The target is a cyclic nucleotide-binding domain-containing protein from Rhodospirillales.

Target sequence: MDPDALRTIVGCCANAVYHPGDYIFREGEAADNFYLIRHGLVALEIHVPQGPPIVVETLEAGDIFGWSWLIPPYRWTSDARASEQVRLLKLDGACLRGKMESDRSLGYEIYKRFVPIMARRLASTRMRIVELATEPAVTPRHKG

Starting minibinder: SDAAFRAELAAVEHMPVAELRRRLRHIDVSEPPETGVRDGRLVPLDPSGWADLSEEERLRRVLANTLSLLQYYFPRMLQ

A model of the two together, with the target as the first chain:
């Protein structure tokens, strides 16, 4: 492992601020970044053609989101929306992918961190499917 | 390790300004960091006095804060 690894990653970082209702990313857009939540709430949403979006999960400070930058074709498969003012650390995926190719130990640690994030998203999506399949009417409101 | 991470933080104090700027080239230091890490937890930071700091002081504080955040989100990245 390069002993300067964290300082190297800093070169791929930018601040980002979003206001309530802003979309951080939309489904189908190029997935060029991932995000660390420093403050605020982010809703991960699935767009439906006829109705309000379905909220899969609400994320908070300490959460990481946005894993599509790791997987071809590198396009977002959901929306991310700020539920209140959100302050993020934004990681440039193209920048980081280049460093991961030069440093396989860095690449291992990045993938290892993202695997549980993907698993949690899958579990949350499955819970939403069960909830919708057992409700008399489909609603994007709070579950119980 | 904690020792490796503490060494990284200590190095920030003596880092040349040109290197600070290079590493933080995409981070706007006009905004104070609002969130730090203490005892393994995210904590709020007091933003007061940010406008009174020199660019160099802001760069050092932002770099140290960013390193702490990266360590928080990616533990054990330094071995």
């Amino acid at each position: 492992m390069d002993p300067d690894a964290l300082r190297t990653i800093v070169g791929c970082c930018a601040n980002a601020v979003y206001h309530p209702g802003d979309y951080i990313f939309r489904e189908g857009e190029a997935a060029d970044n991932f995000y660390l939540i420093r403050h605020g709430l982010v809703a991960l949403e699935i767009h439906v053609p006829q109705g309000p979006p379905i909220v899969v999960e609400t994320l908070e400070a300490g959460d990481i989101f946005g894993w599509s930058w790791l997987i071809p074709p590198y396009r977002w498969t959901s929306d991310a929306r700020a539920s209140e003012q959100v302050r993020l650390l934004k990681l440039d995926g193209a920048c980081l992918r280049g460093k991961m190719e030069s440093d396989r130990s860095l690449g291992y640690e990045i993938y290892k961190r993202f695997v549980p994030i993907m698993a949690r998203r899958l579990a949350s999506t499955r819970m939403r499917i069960v909830e919708l399949a057992t409700e008399p009417a489909v609603t994007p409101r709070h579950k119980g | 390790s904690d020792a490796a991470f503490r060494a990284e933080l200590a190095a920030v104090e003596h880092m040349p300004v040109a290197e600070l700027r290079r590493r933080l080239r995409h981070i706007d230091v006009s905004e104070p960091p609002e969130t730090g890490v203490r005892d393994g937890r995210l904590v709020p930071l007091d933003p007061s006095g940010w406008a009174d700091l020199s660019e160099e002081e802001r760069l050092r504080r932002v770099l140290a804060n960013t390193l702490s955040l990266l360590q928080y989100y990616f533990p054990r990245m330094l071995q």

All structures and binding effects here were computed, not measured.

## Design 1: V29P+Y73F

We began with V29P+Y73F. The binder's V29, in a loop, had no steady target contact. Its Y73, on helix 3, lay against target L36, G62 and I64 and hydrogen-bonded to the backbone of I37 and G62.

The predicted interaction benefited, and this became the best design so far. P29 made no steady contact either, while F73 gave up the hydrogen bonds and packed against target L36, I37, G62 and I64. This largely nonpolar patch may not need a hydroxyl, though proline could also have helped by stiffening its loop.

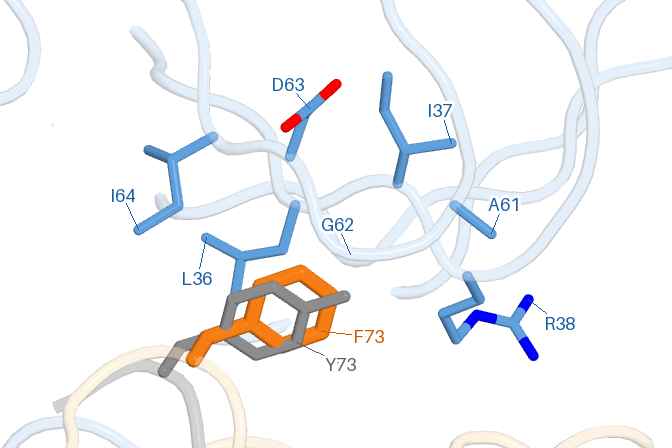
Y73F near target L36, I37, G62 and I64, with the old side chain gray, the new one orange and target residues blue. Each close-up shows one of several predicted models, with close polar atoms joined by dashes; the text goes by what most predictions agree on, which may be fewer bonds.

## Design 2: L42P

Next came L42P, on binder strand 2, where leucine rested against target A61.

This variant was predicted to associate far less readily than the best design so far. Its pose was too uncertain to assign contacts. Proline lacks a backbone NH and may have disrupted the strand.

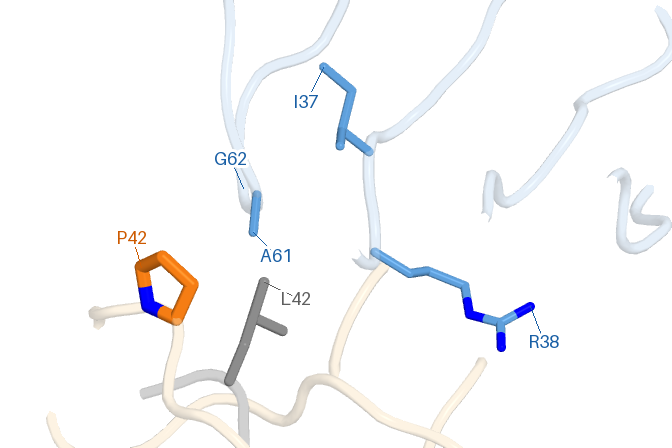
L42P beside target R38, A61 and G62.

## Design 3: L24F

L24F enlarged a side chain on binder helix 2 that only grazed target V10.

Judged against the best design so far, it diminished predicted binding. F24 reached target R7 and V10, but the binder's F5, I27 and L63 lost contact with target L6, C13 and V10, respectively. The ring may have nudged its neighbors away.

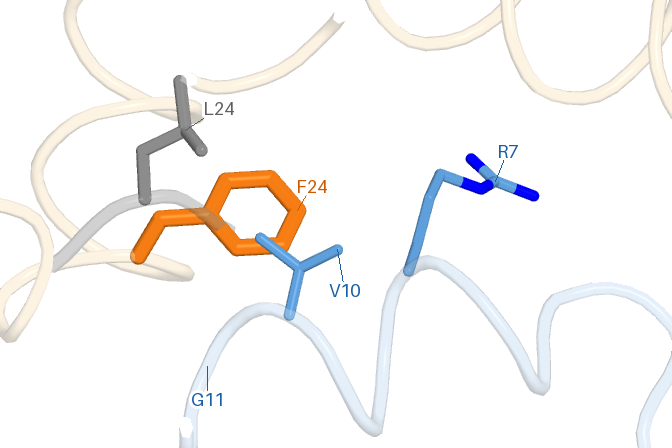
L24F with target R7, V10 and G11.

## Design 4: L67Y+F73I

L67Y+F73I changed helix 3, where the binder's L67 touched target L6 and V10, and F73 covered L36, I37, G62 and I64.

The resulting binder was likely looser, by the prediction. Y67 kept leucine's partners, while I73 retained only target L36 and G62. A bulky tyrosine or a helix-unfriendly, β-branched isoleucine could each have been responsible.

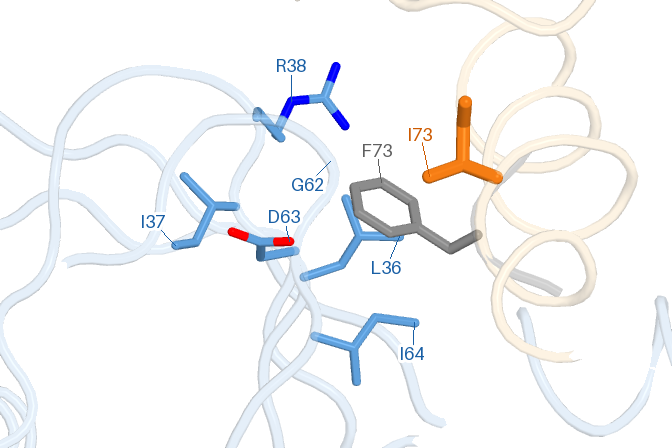
F73I among target L36, I37, G62 and I64.

## Design 5: T66S+F74P

In T66S+F74P, the threonine of helix 3 had touched target V10. The binder's F74, just past that helix, had packed against target M1, F34, L36, I64 and R113, with a backbone hydrogen bond to M1.

The modelled hold on the target loosened sharply. The pose shifted, S66 had no steady contact, and P74 met only target R113 and I117. Removing the ring from its hydrophobic site was a plausible cause, though serine's lost methyl may also have mattered.

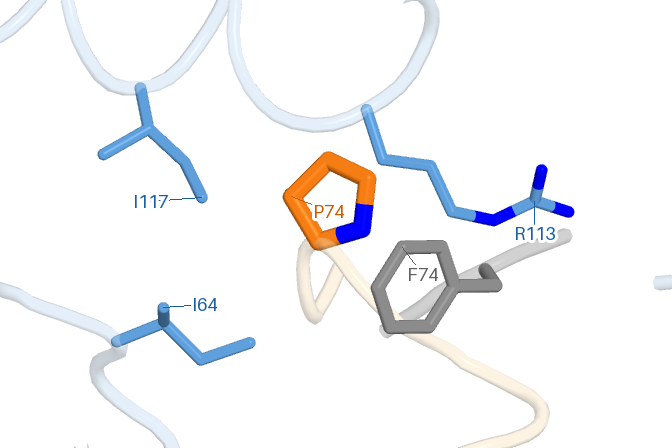
F74P near target I64, R113 and I117, with the old binder laid onto the new pose.

## Design 6: L42W+P75V

L42W+P75V replaced the binder's leucine on target A61 and a loop proline whose backbone hydrogen-bonded to target R113.

This variant was a weaker predicted binder. W42 spread over target R38, A61 and G62, while V75 lost steady contact. The extra packing may have been outweighed by crowding or by a more flexible loop.

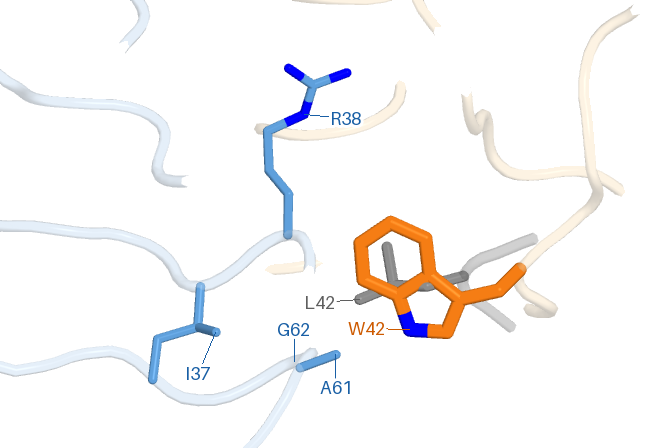
L42W against target R38, A61 and G62.

## Design 7: L42M+F74Y

L42M+F74Y again altered the binder's contact with target A61, along with the ring that lay among target M1, F34, L36, I64 and R113.

The predicted interaction suffered. M42 touched target R38 and A61, but Y74 kept only M1. A hydroxyl is costly to bury without a partner, which may have kept tyrosine out of the hydrophobic site.

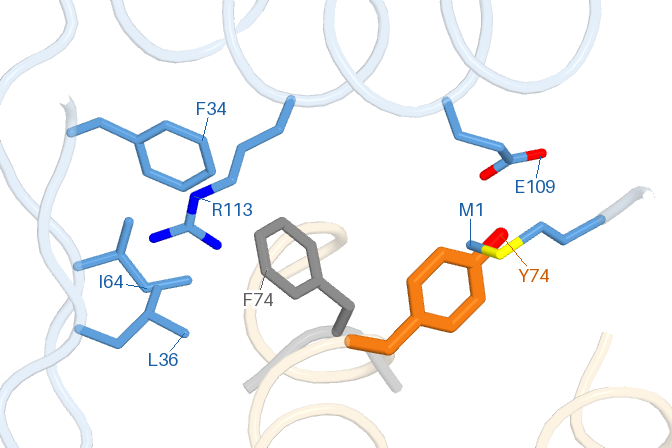
F74Y with target M1, F34, L36, I64 and R113.

## Design 8: F73A

F73A removed the binder's ring from target L36, I37, G62 and I64.

The variant was predicted to associate about as readily as the best design so far, and was not carried forward. A73 still touched target L36 and I64, and the binder's F74 gained target I9. The ring at 73 therefore seemed dispensable, perhaps because alanine suits a helix and let its neighbors adjust.

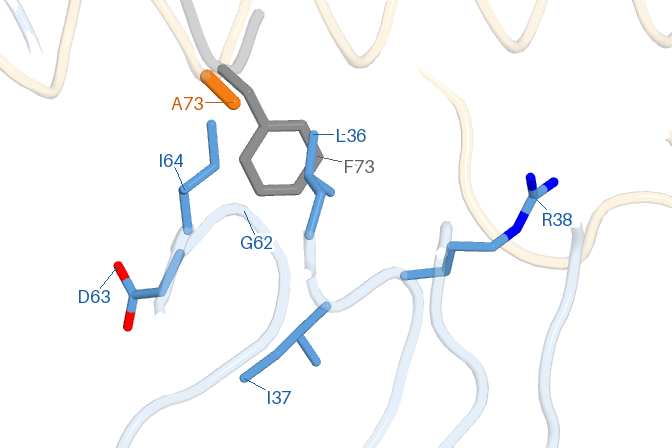
F73A facing target L36, G62 and I64.

## Design 9: I27R+Y72N

I27R+Y72N replaced a binder loop residue lying on target C13 and A14, and a helix 3 tyrosine lying on target G62.

Against the best design so far, predicted binding was greatly diminished. R27 kept target A14 and hydrogen-bonded to N15 but left C13, while N72 had no steady contact. Both mutations gave up packing, which the new bond apparently could not repay.

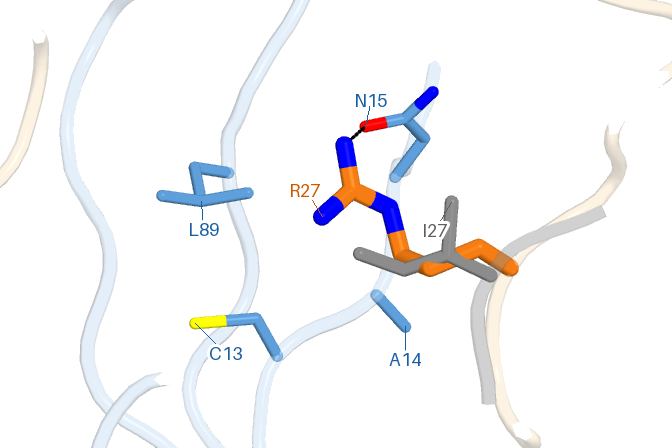
I27R beside target C13, A14 and N15.

## Design 10: F73T+R76Y

F73T+R76Y changed the binder's ring over target L36, I37, G62 and I64, and a loop arginine that only brushed target M1 and R113.

The prediction pointed to a looser binder. T73 kept target L36 and G62, and Y76 found no steady partner. Like isoleucine, threonine is β-branched and missed I64, hinting at a poor shape, but neither was tested alone.

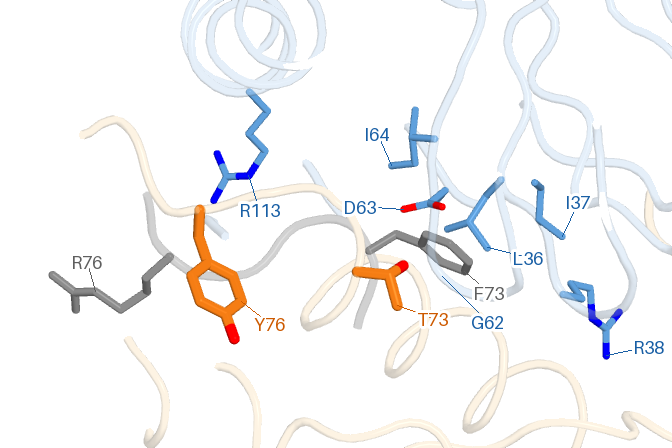
F73T+R76Y with target L36, G62, I64 and R113.

## Design 11: L42M

L42M now came alone, replacing the binder's leucine on target A61.

The modelled hold was essentially unchanged, and leucine stayed. M42 also packed on target A61, as one might expect of a similarly sized nonpolar residue. That pointed to F74Y as the costly mutation in design 7.

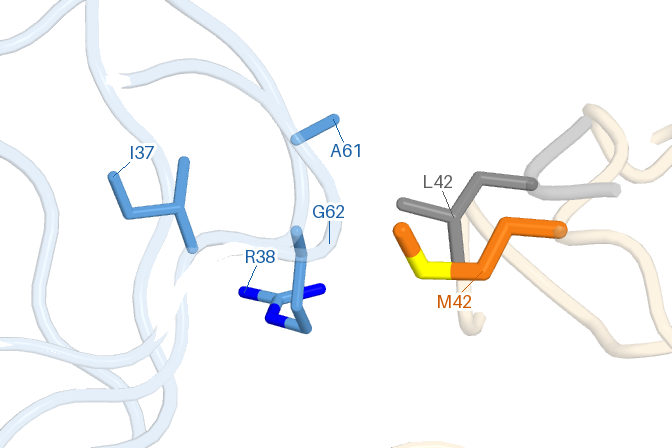
L42M next to target R38, A61 and G62.

## Design 12: R23Y+L70P

In R23Y+L70P, the arginine on binder helix 2 had packed against the like-charged target R7. The leucine on helix 3 had covered target I9, V10 and C13.

This was a far weaker predicted binder. Y23 packed on and hydrogen-bonded to target R7, while P70 touched L6, I9 and L89 instead of leucine's patch. Proline probably distorted helix 3, masking any benefit from removing the charge repulsion.

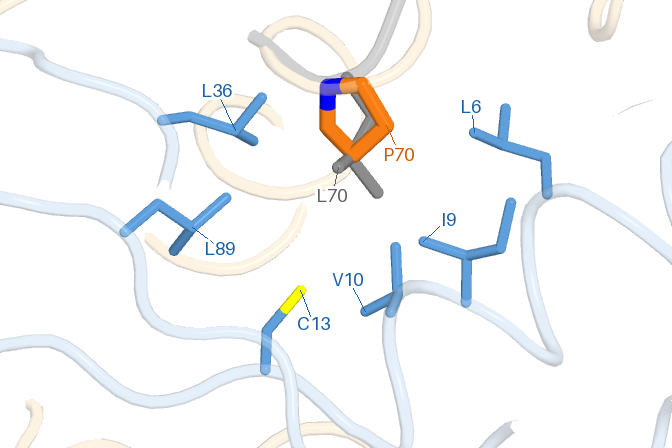
L70P among target L6, I9, V10, C13 and L89.

## Design 13: I27R+T35K

I27R+T35K changed the binder's isoleucine on target C13 and A14, and a strand 1 threonine against target R38.

The computed interaction suffered. R27 again traded target C13 for a hydrogen bond to N15, and K35 bonded to the backbone of R38. Lost nonpolar packing may have hurt, as might placing lysine's charge near an arginine.

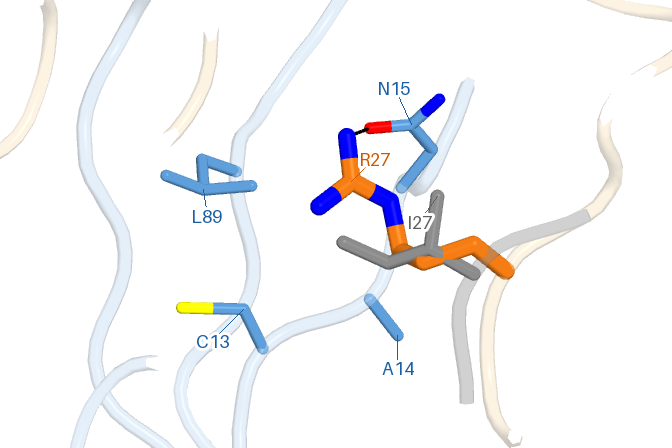
I27R near target C13, A14, N15 and L89.

## Design 14: F73L

F73L put leucine where the binder's ring met target L36, I37, G62 and I64.

The variant was predicted to associate far less readily. L73 merely grazed target I64. Since alanine was tolerated, lost bulk could not explain this. Leucine's forked shape may have fitted poorly where a flat ring or a methyl could sit.

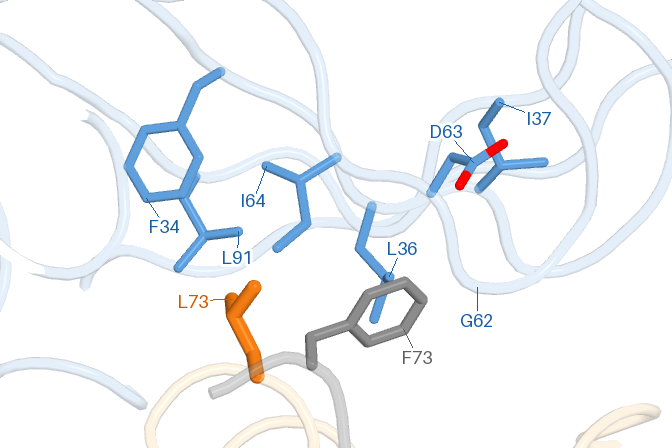
F73L with target L36, I37, G62 and I64.

## Design 15: I27F

I27F placed a ring in the binder loop, where isoleucine touched target C13 and A14.

It conferred improved predicted binding and became the best design so far. F27 kept both partners and extended to target N15 and L89. The broader nonpolar face probably covered this strand surface better, preserving the C13 contact that arginine had lost.

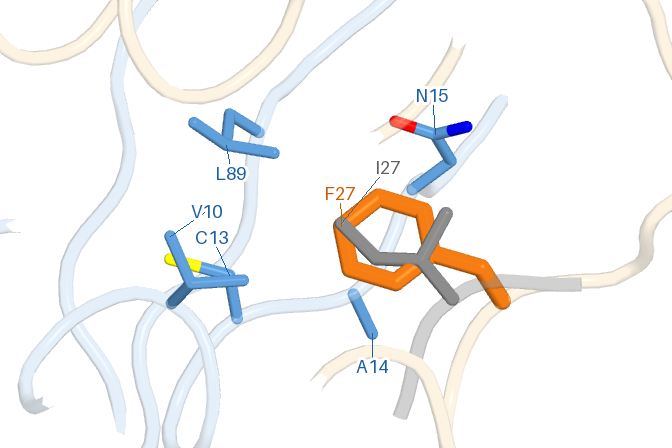
I27F against target C13, A14, N15 and L89.

## Design 16: R76K

R76K changed a binder loop residue that, with F27 in place, only brushed target E109.

The predicted binding was on par with the best design so far, and arginine stayed. K76 sat near the like-charged target K112, but swapping positive residues at the edge of the interface seemed to matter little.

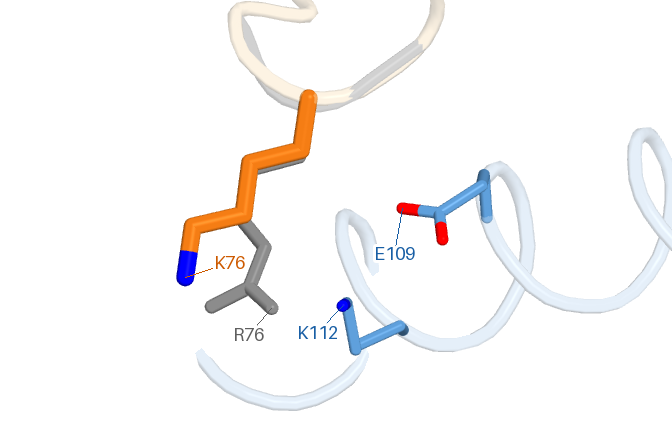
R76K near target E109 and K112.

## Design 17: L42P+F74Y

L42P+F74Y changed the binder's leucine on target A61 and its ring among target F34, L36, I64, I110 and R113.

The modelled hold loosened greatly. The pose shifted, with P42 on target A61 and G62, and Y74 touching only R113. A disturbed strand and a vacated hydrophobic site probably both contributed, consistent with the earlier designs.

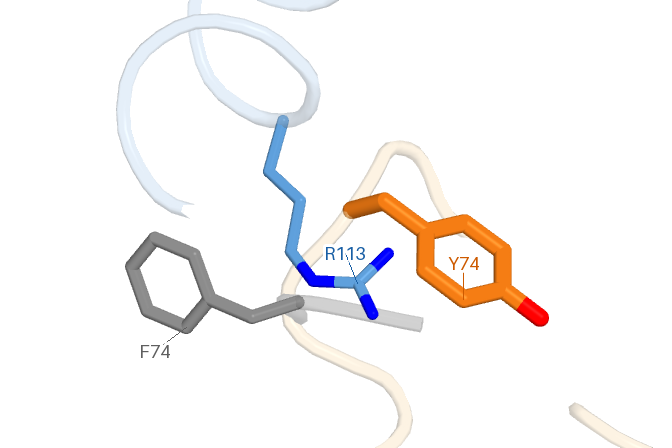
F74Y beside target R113, with the old binder laid onto the new pose.

## What the target wants

The best design overall was design 15, carrying I27F+V29P+Y73F. It was predicted to bind far better than the start, with a confidently modelled interface.

Final sequence: SDAAFRAELAAVEHMPVAELRRRLRHFDPSEPPETGVRDGRLVPLDPSGWADLSEEERLRRVLANTLSLLQYFFPRMLQ

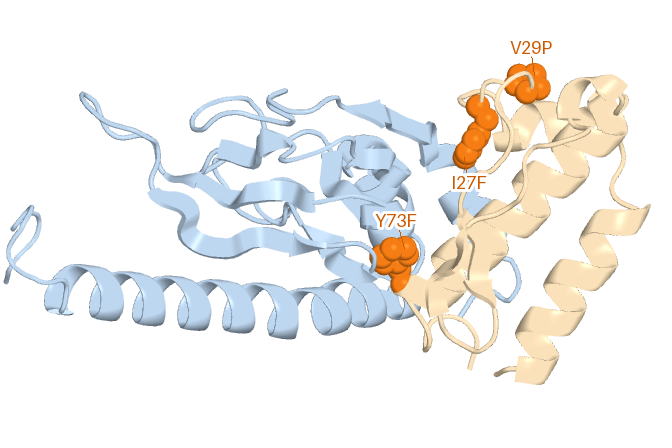
The whole final complex, with the target pale blue, the binder pale orange and the side chains that differ from the start as orange spheres.

The predictions favored a largely nonpolar interface built around binder helix 3, with L63, T66, L67 and L70 along the target's L6–C13 stretch. Just beyond that helix, they favored phenylalanine at binder position 74, against target F34, L36, I64, I110 and R113, over tyrosine or proline. Phenylalanine at 27, across target C13, A14, N15 and L89, gave the only predicted gain traceable to a single mutation.

At binder position 73, facing target L36 and I64, phenylalanine or alanine served, whereas leucine and the designs carrying isoleucine or threonine fared worse. At 42, leucine or methionine suited target A61. At the edges, the binder's E8 and E34 formed salt bridges with target R7 and R87, though mutations never tested them.

The predictions argued against proline in strand 2, extra bulk at 24 and, less certainly because they came with other mutations, proline in helix 3 and arginine at 27. They favored side chains that fitted their patch and left the neighboring contacts largely in place.